What a Nanobody Needs to Grip a Paraburkholderia Response Regulator

The target is a response regulator transcription factor from Paraburkholderia, possibly just one domain of it: MNARFISIVDDDEAVRLAIDTLVRSFGKETLLFASAEEFLVSGLIAETACVLSDIMMDGMSGITMHEKIRELGYTTPMLFLTSFPTRDLTARAMTNGALAVLSKPVDPDMISHWLGIVLDSPR

The starting nanobody, numbered sequentially along its chain: QVQLQESGGGLVQAGGSLRLSCAASGNISSFNALGWYRQAPGKERELVASIARNGLTLYADSVKGRFTISRDNAKNTVYLQMNSLKPEDTAVYYCAASEIRPVGDDRRYEFVFRYWGQGTQVTVSS

This is the structural model for those sequences.
Amino acid sequence: MNARFISIVDDDEAVRLAIDTLVRSFGKETLLFASAEEFLVSGLIAETACVLSDIMMDGMSGITMHEKIRELGYTTPMLFLTSFPTRDLTARAMTNGALAVLSKPVDPDMISHWLGIVLDSPR
Amino acid sequence: QVQLQESGGGLVQAGGSLRLSCAASGNISSFNALGWYRQAPGKERELVASIARNGLTLYADSVKGRFTISRDNAKNTVYLQMNSLKPEDTAVYYCAASEIRPVGDDRRYEFVFRYWGQGTQVTVSS
């Protein structure tokens, strides 16, 4: 268990803070980003145990961010949260290897389920 | 307070080159990331290129192979070399520097591009 952060990427500040509250019980530090571009340039992808990201954001989408993370050679787990889950977006995210695409408002049990799996898995 | 100042903008013909500079008032090696953003009229600001403290660079797809970001820590300056310029590169270019800071309780951090220059105009004529 070497990665330090659960990273939260959403262009809505209230949503970022709500997601942070939901993940507090896992004991990891959280790192908040207002955009996909900020996450990618941060130099902290390797320090991230899981990304919780919106799909539809100003600028780069969460799906494009995921593709660039993979292009950079990282296998960082991705969990998407979206108000607008369409079949096409969900299929693209899952084909790219996302853990899941969850609808907002997010069920706390679903976040706990996926983070429990990711943070307990041997790497 | 950190100040960033861009220079090197101007008018250039398509196919030409321009080198932007961004001088910082503080030690640039202390920033987690340094970057160039641009904003064309009627468009949202977009990332052009960035360089992280660990040397990782990232480029927008539209500029890959044409633009190069670099830094000179001794001069506290970050550069954007822009080659093979196109009219579509016309924009105000902004230098930005990041920080990571604790917010709220001691387990929550925020990454933000906190420091921004005033911008320098680049105009590429056909």

All structures and binding outcomes here are computed, and none has been tested by experiment.

The first trial changes the binder from S to W at position 50, in CDR2, and I to M at position 100, in CDR3. S50 rests on the target's V41, and I100 on its L44. The model says the pair weakens the interface, and it finds no reliable pose. Tryptophan may be too bulky for the space beside V41, though methionine could share the blame. The starting sequence remains the working design.

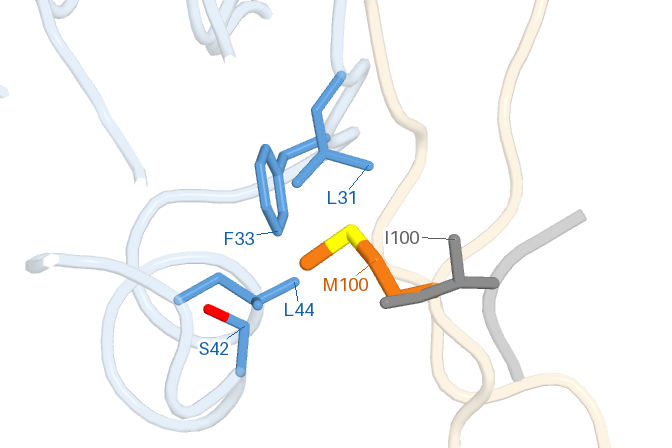
I to M at position 100, overlaid on the earlier pose near L31, F33 and L44, with the old side chain gray, the new one orange and target residues blue. Only one of the repeated predictions is pictured each time, with dashes for its possible hydrogen bonds; the discussion ignores those that don't recur across predictions.

Trial 2 combines S to W at position 50 with N to W at position 32, in CDR1, where the asparagine grazes the target's S42 and L44. This binder is predicted to fall far short of the working design. It has no dependable pose, plausibly because both large rings crowd the same stretch of target.

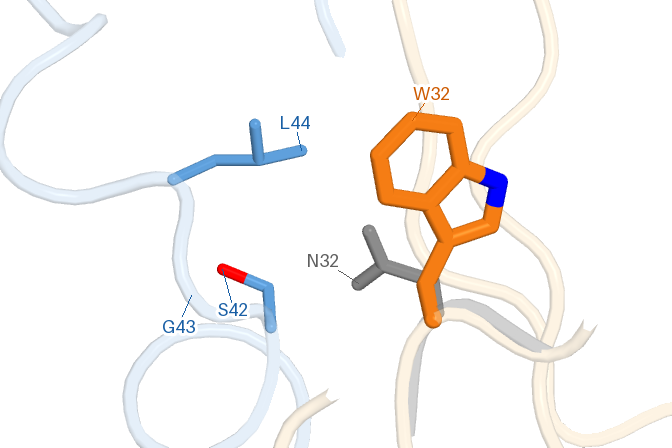
N to W at position 32, overlaid on the earlier pose by the target's S42, G43 and L44.

Trial 3 makes N to S at position 54, Y to K at 109, F to Y at 111 and F to L at 113. N54 skims the target's G43. Y109 lies against the target's F5 and E29, F111 against F33, E38, V41 and S42, and F113 against E38 and V41. Y109 and F111 also hydrogen-bond to the target's T30–L32 strand, backbone to backbone. Assessed by the model, the variant does far worse. No convincing pose emerges, perhaps because so much aromatic packing changes at once.

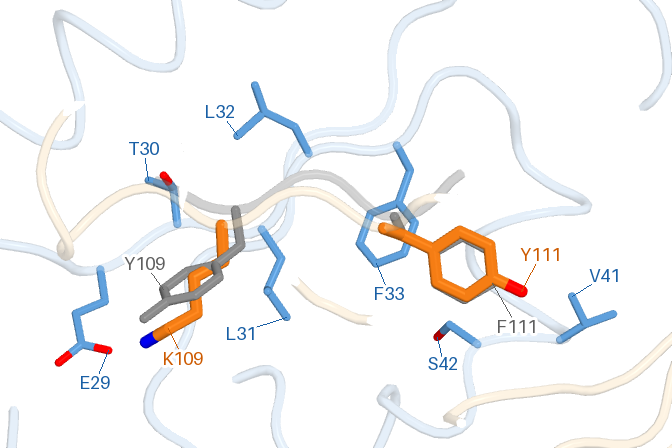
F to Y at position 111 and Y to K at 109, along the target's E29 to F33.

Trial 4 brings R to Q at position 108 and Y to S at 109. The binder's R108, next to the strand-pairing tyrosine, forms a salt bridge with the target's D20 and leans on L17 and L32. Introduce these mutations and predicted binding drops steeply. The model cannot place the binder with confidence. Glutamine cannot make the salt bridge and serine covers little surface, so either could matter.

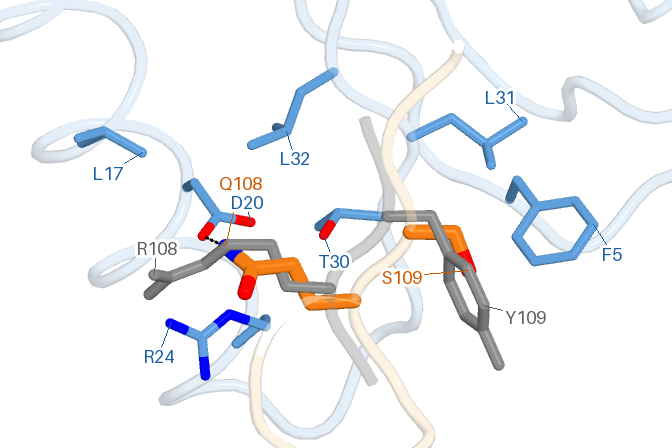
R to Q at position 108 and Y to S at 109, near the target's F5, L17, D20 and L32.

Trial 5 tries A to H at position 33, D to E at 105, E to Q at 110 and F to Y at 111. A33 sits on the target's V41, D105 pairs with its R24, E110 brushes L31 and L32, and F111 lies against F33. The model says the interface weakens greatly, leaving no trustworthy pose. Histidine may crowd V41, or tyrosine's hydroxyl may fit poorly, but neither is tested alone.

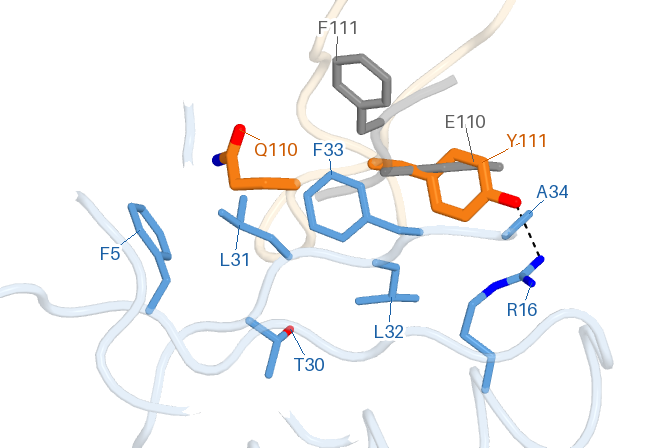
F to Y at position 111 and E to Q at 110, near the target's R16, L32 and F33.

Trial 6 takes R to E at position 108, the partner of the target's D20, and F to Y at 113, which rests on the target's E38 and V41. The resulting binder is expected to underperform the working design by a wide margin. Its pose is unresolved. A negative charge facing D20 is a likely cause, although the tyrosine may contribute.

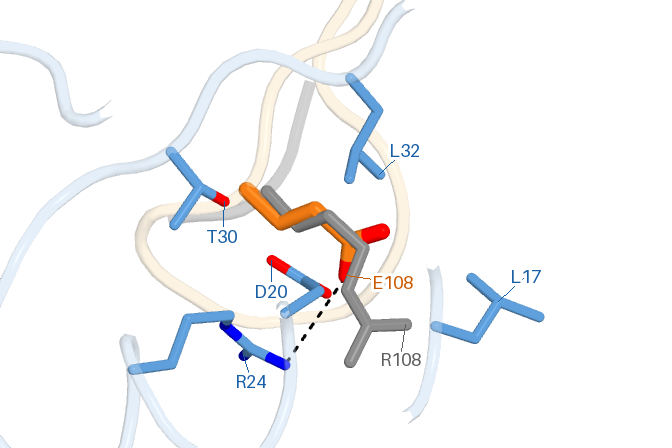
R to E at position 108, near the target's L17, D20 and R24.

Trial 7 pairs L to V at position 58 with R to G at 107. L58 touches the target's L40 and V41, while R107 lies on E29 and shares a backbone hydrogen bond with T30. In the model's assessment, the binder far outperforms the working design. V58 keeps the V41 contact, and G107 only grazes the target's R24. The binder's R108 gives up packing on D20 and L32 but gains hydrogen bonds to T21 and the L17 backbone. Its I100 reaches the target's L31, while its D105 loses the bridge to R24. Glycine may let CDR3 settle more comfortably, though valine's share is unknown. Both mutations enter the working design.

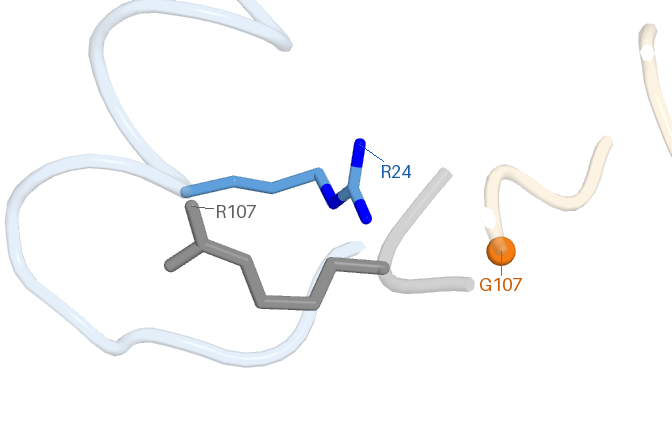
R to G at position 107 by the target's R24, with the old binder overlaid on the new pose.

Trial 8 makes V to W at position 58, which touches the target's V41, and G to R at 107, which skims its R24. Make these changes and you get a decline in predicted binding. W58 still meets V41, and R107 regains its bond to T30, but the binder's R108 loses its bond to the L17 backbone. This partial reversal fits the idea that glycine helps the loop, though tryptophan's bulk could also be responsible.

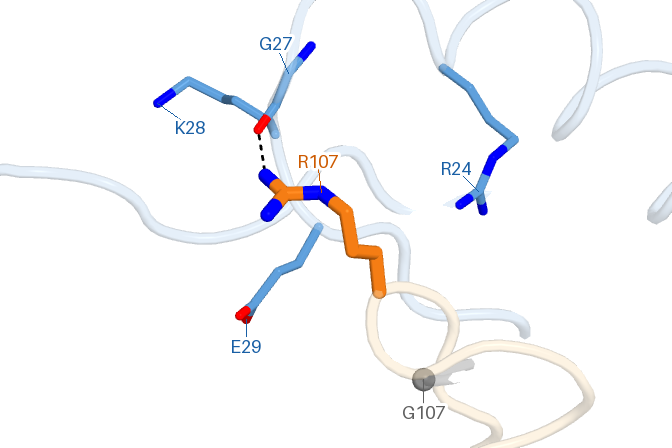
G to R at position 107 near the target's R24 and E29, with the old binder overlaid on the new pose.

Trial 9 introduces S to F at position 50 and A to E at 52. S50 meets the target's V41, and A52 lightly touches V41 through G43. The model says the interface becomes much weaker and offers no firm pose. Every variant with a ring at binder position 50 has lost ground, suggesting tight space, though each carried another mutation.

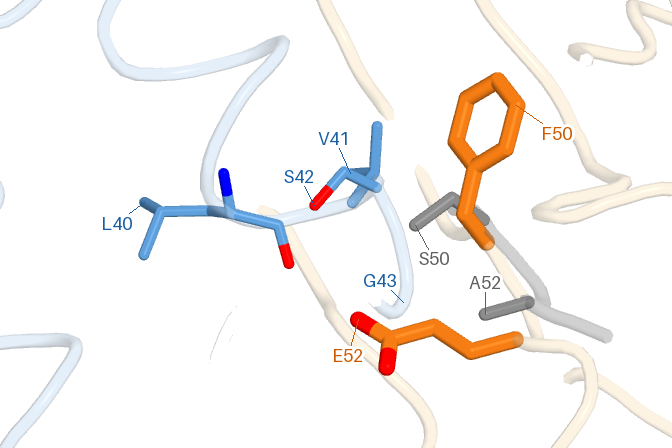
A to E at position 52 and S to F at 50, beside the target's L40 to G43.

Trial 10 changes S to A at position 98, which has no consistent target contact, and Y to R at 109, whose backbone bonds to the target's L32. This binder is predicted to outbind the working design. R109 keeps that bond and adds one to the target's T30 backbone, the binder's F113 gains packing on E38, and A98 stays out of contact. Arginine's reach and hydrogen-bonding head may suit this strand, although alanine could help indirectly. Both are carried forward.

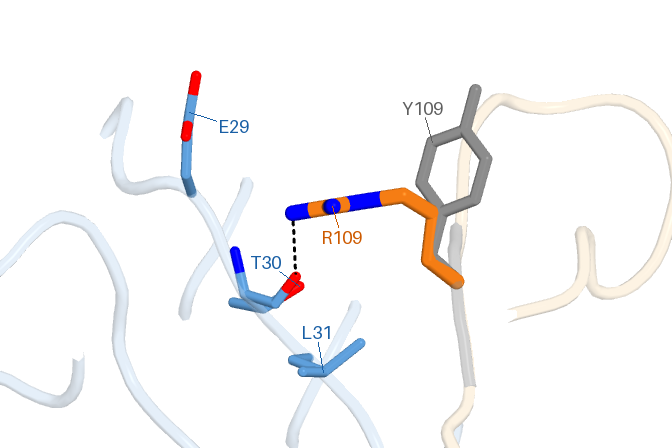
Y to R at position 109, beside the target's E29, T30 and L31.

Trial 11 makes A to G at position 52, L to I at 56, D to P at 106 and F to W at 113. A52 skims the target's V41 through G43, and L56 its L40 and G43. D106 has a backbone hydrogen bond with the target's R24, while F113 bonds to E38 and rests on it and V41. As modelled, the binder outperforms the working design. I56 now packs against the target's L72, G52 and W113 touch only lightly, and P106 has no lasting contact. The binder's N32 gains a bond to the target's S42 backbone, and its A33 and V58 gain packing on V41 and E37, though other contacts go, including the bridge from its D61 to the target's K68. Closer seating of CDR1 and CDR2 may explain the gain, but no single mutation can take credit. All four are kept.

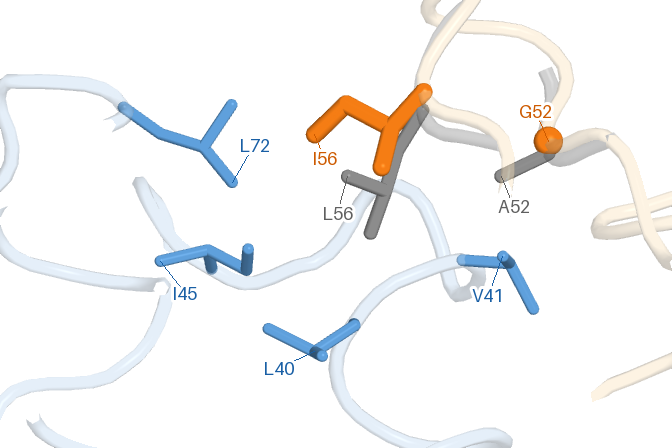
L to I at position 56 and A to G at 52 near the target's V41 and L72, with the old binder overlaid on the new pose.

Trial 12 tries A to W at position 33 and E to I at 110. A33 sits on the target's V41, and E110 now bridges to its R16 and lies against L32. With these in place, predicted binding falls sharply and the pose becomes uncertain. Crowding at V41 and removal of the charge pair are both plausible causes.

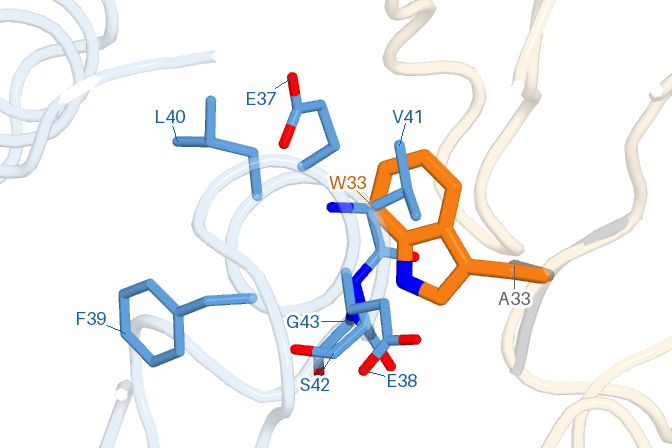
A to W at position 33, overlaid on the earlier pose by the target's E37 to G43.

Trial 13 combines N to G at position 32, which bonds to the target's S42 backbone, with I to E at 56, which rests on its L72. The model says the interface is far weaker. G32 merely brushes the target, and E56 trades the L72 packing for a hydrogen bond to the target's Y74. That bond apparently cannot make up for the lost polar and hydrophobic contacts.

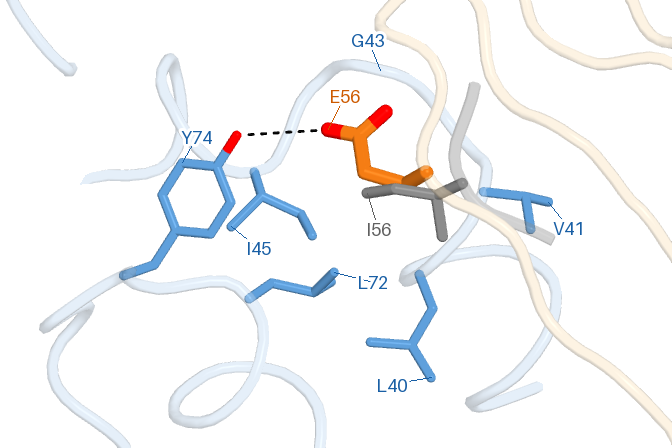
I to E at position 56, near the target's I45, L72 and Y74.

Trial 14 brings G to R at position 52 and G to D at 107, where the glycines graze the target's V41 and R24 respectively. The binder is predicted to trail the working design badly, with no credible pose. Light contact need not mean spare room, and either glycine may allow a close approach that a side chain prevents.

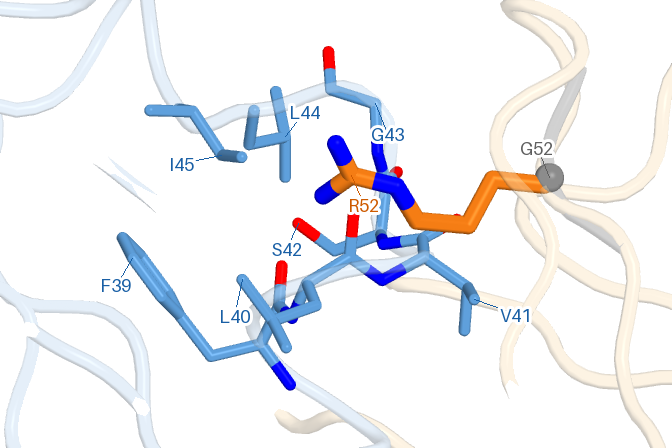
G to R at position 52, overlaid on the earlier pose by the target's F39 to I45.

Trial 15 makes I to L at position 100 and D to Q at 105. I100 lies against the target's F33 and L44, and D105 is again paired with its R24. Assessed computationally, the binder performs about like the working design. L100 keeps the same partners, Q105 packs against R24, and the binder's G107 and R109 gain backbone bonds to T30. The salt bridge seems replaceable in this setting. The working design stays as it is.

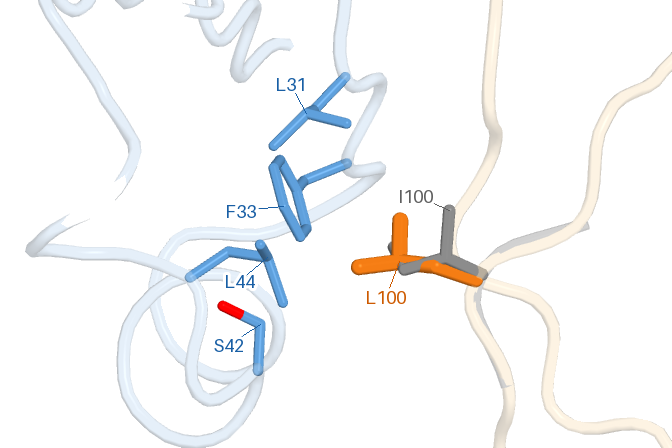
I to L at position 100, near the target's L31, F33 and L44.

The best design carries the mutations of trials 7, 10 and 11, has a confidently modelled interface, and is predicted to bind far better than the start: QVQLQESGGGLVQAGGSLRLSCAASGNISSFNALGWYRQAPGKERELVASIGRNGITVYADSVKGRFTISRDNAKNTVYLQMNSLKPEDTAVYYCAAAEIRPVGDPGRREFVWRYWGQGTQVTVSS

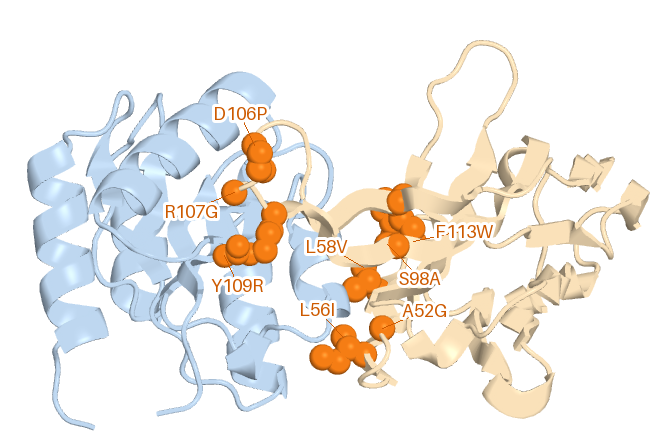
The final complex, with the target pale blue, the binder pale orange and side chains that differ from the start as orange spheres.

The predictions favor a CDR3 that runs along the target's T30–F33 strand, with binder positions 109 and 111 bonding to the L32 backbone and F111 packing on F33. Matched charges accompany it: the binder's R108 meets the target's D20, R109 meets E29, and E110 meets R16. Aliphatic side chains suit binder position 100, against the target's F33 and L44, and position 56, against L72. The binder's N32 adds a hydrogen bond to the S42 backbone.

Around the target's V41, the predictions favor small or modest residues, namely the binder's A33, S50, G52 and V58, and they favor glycine at binder position 107 in the loop. They disfavor rings at 33 and 50, charged side chains at 52 and 56, and removing the charges at 108 and 110. Since every mutation was tested alongside others, these preferences are inferences from combinations.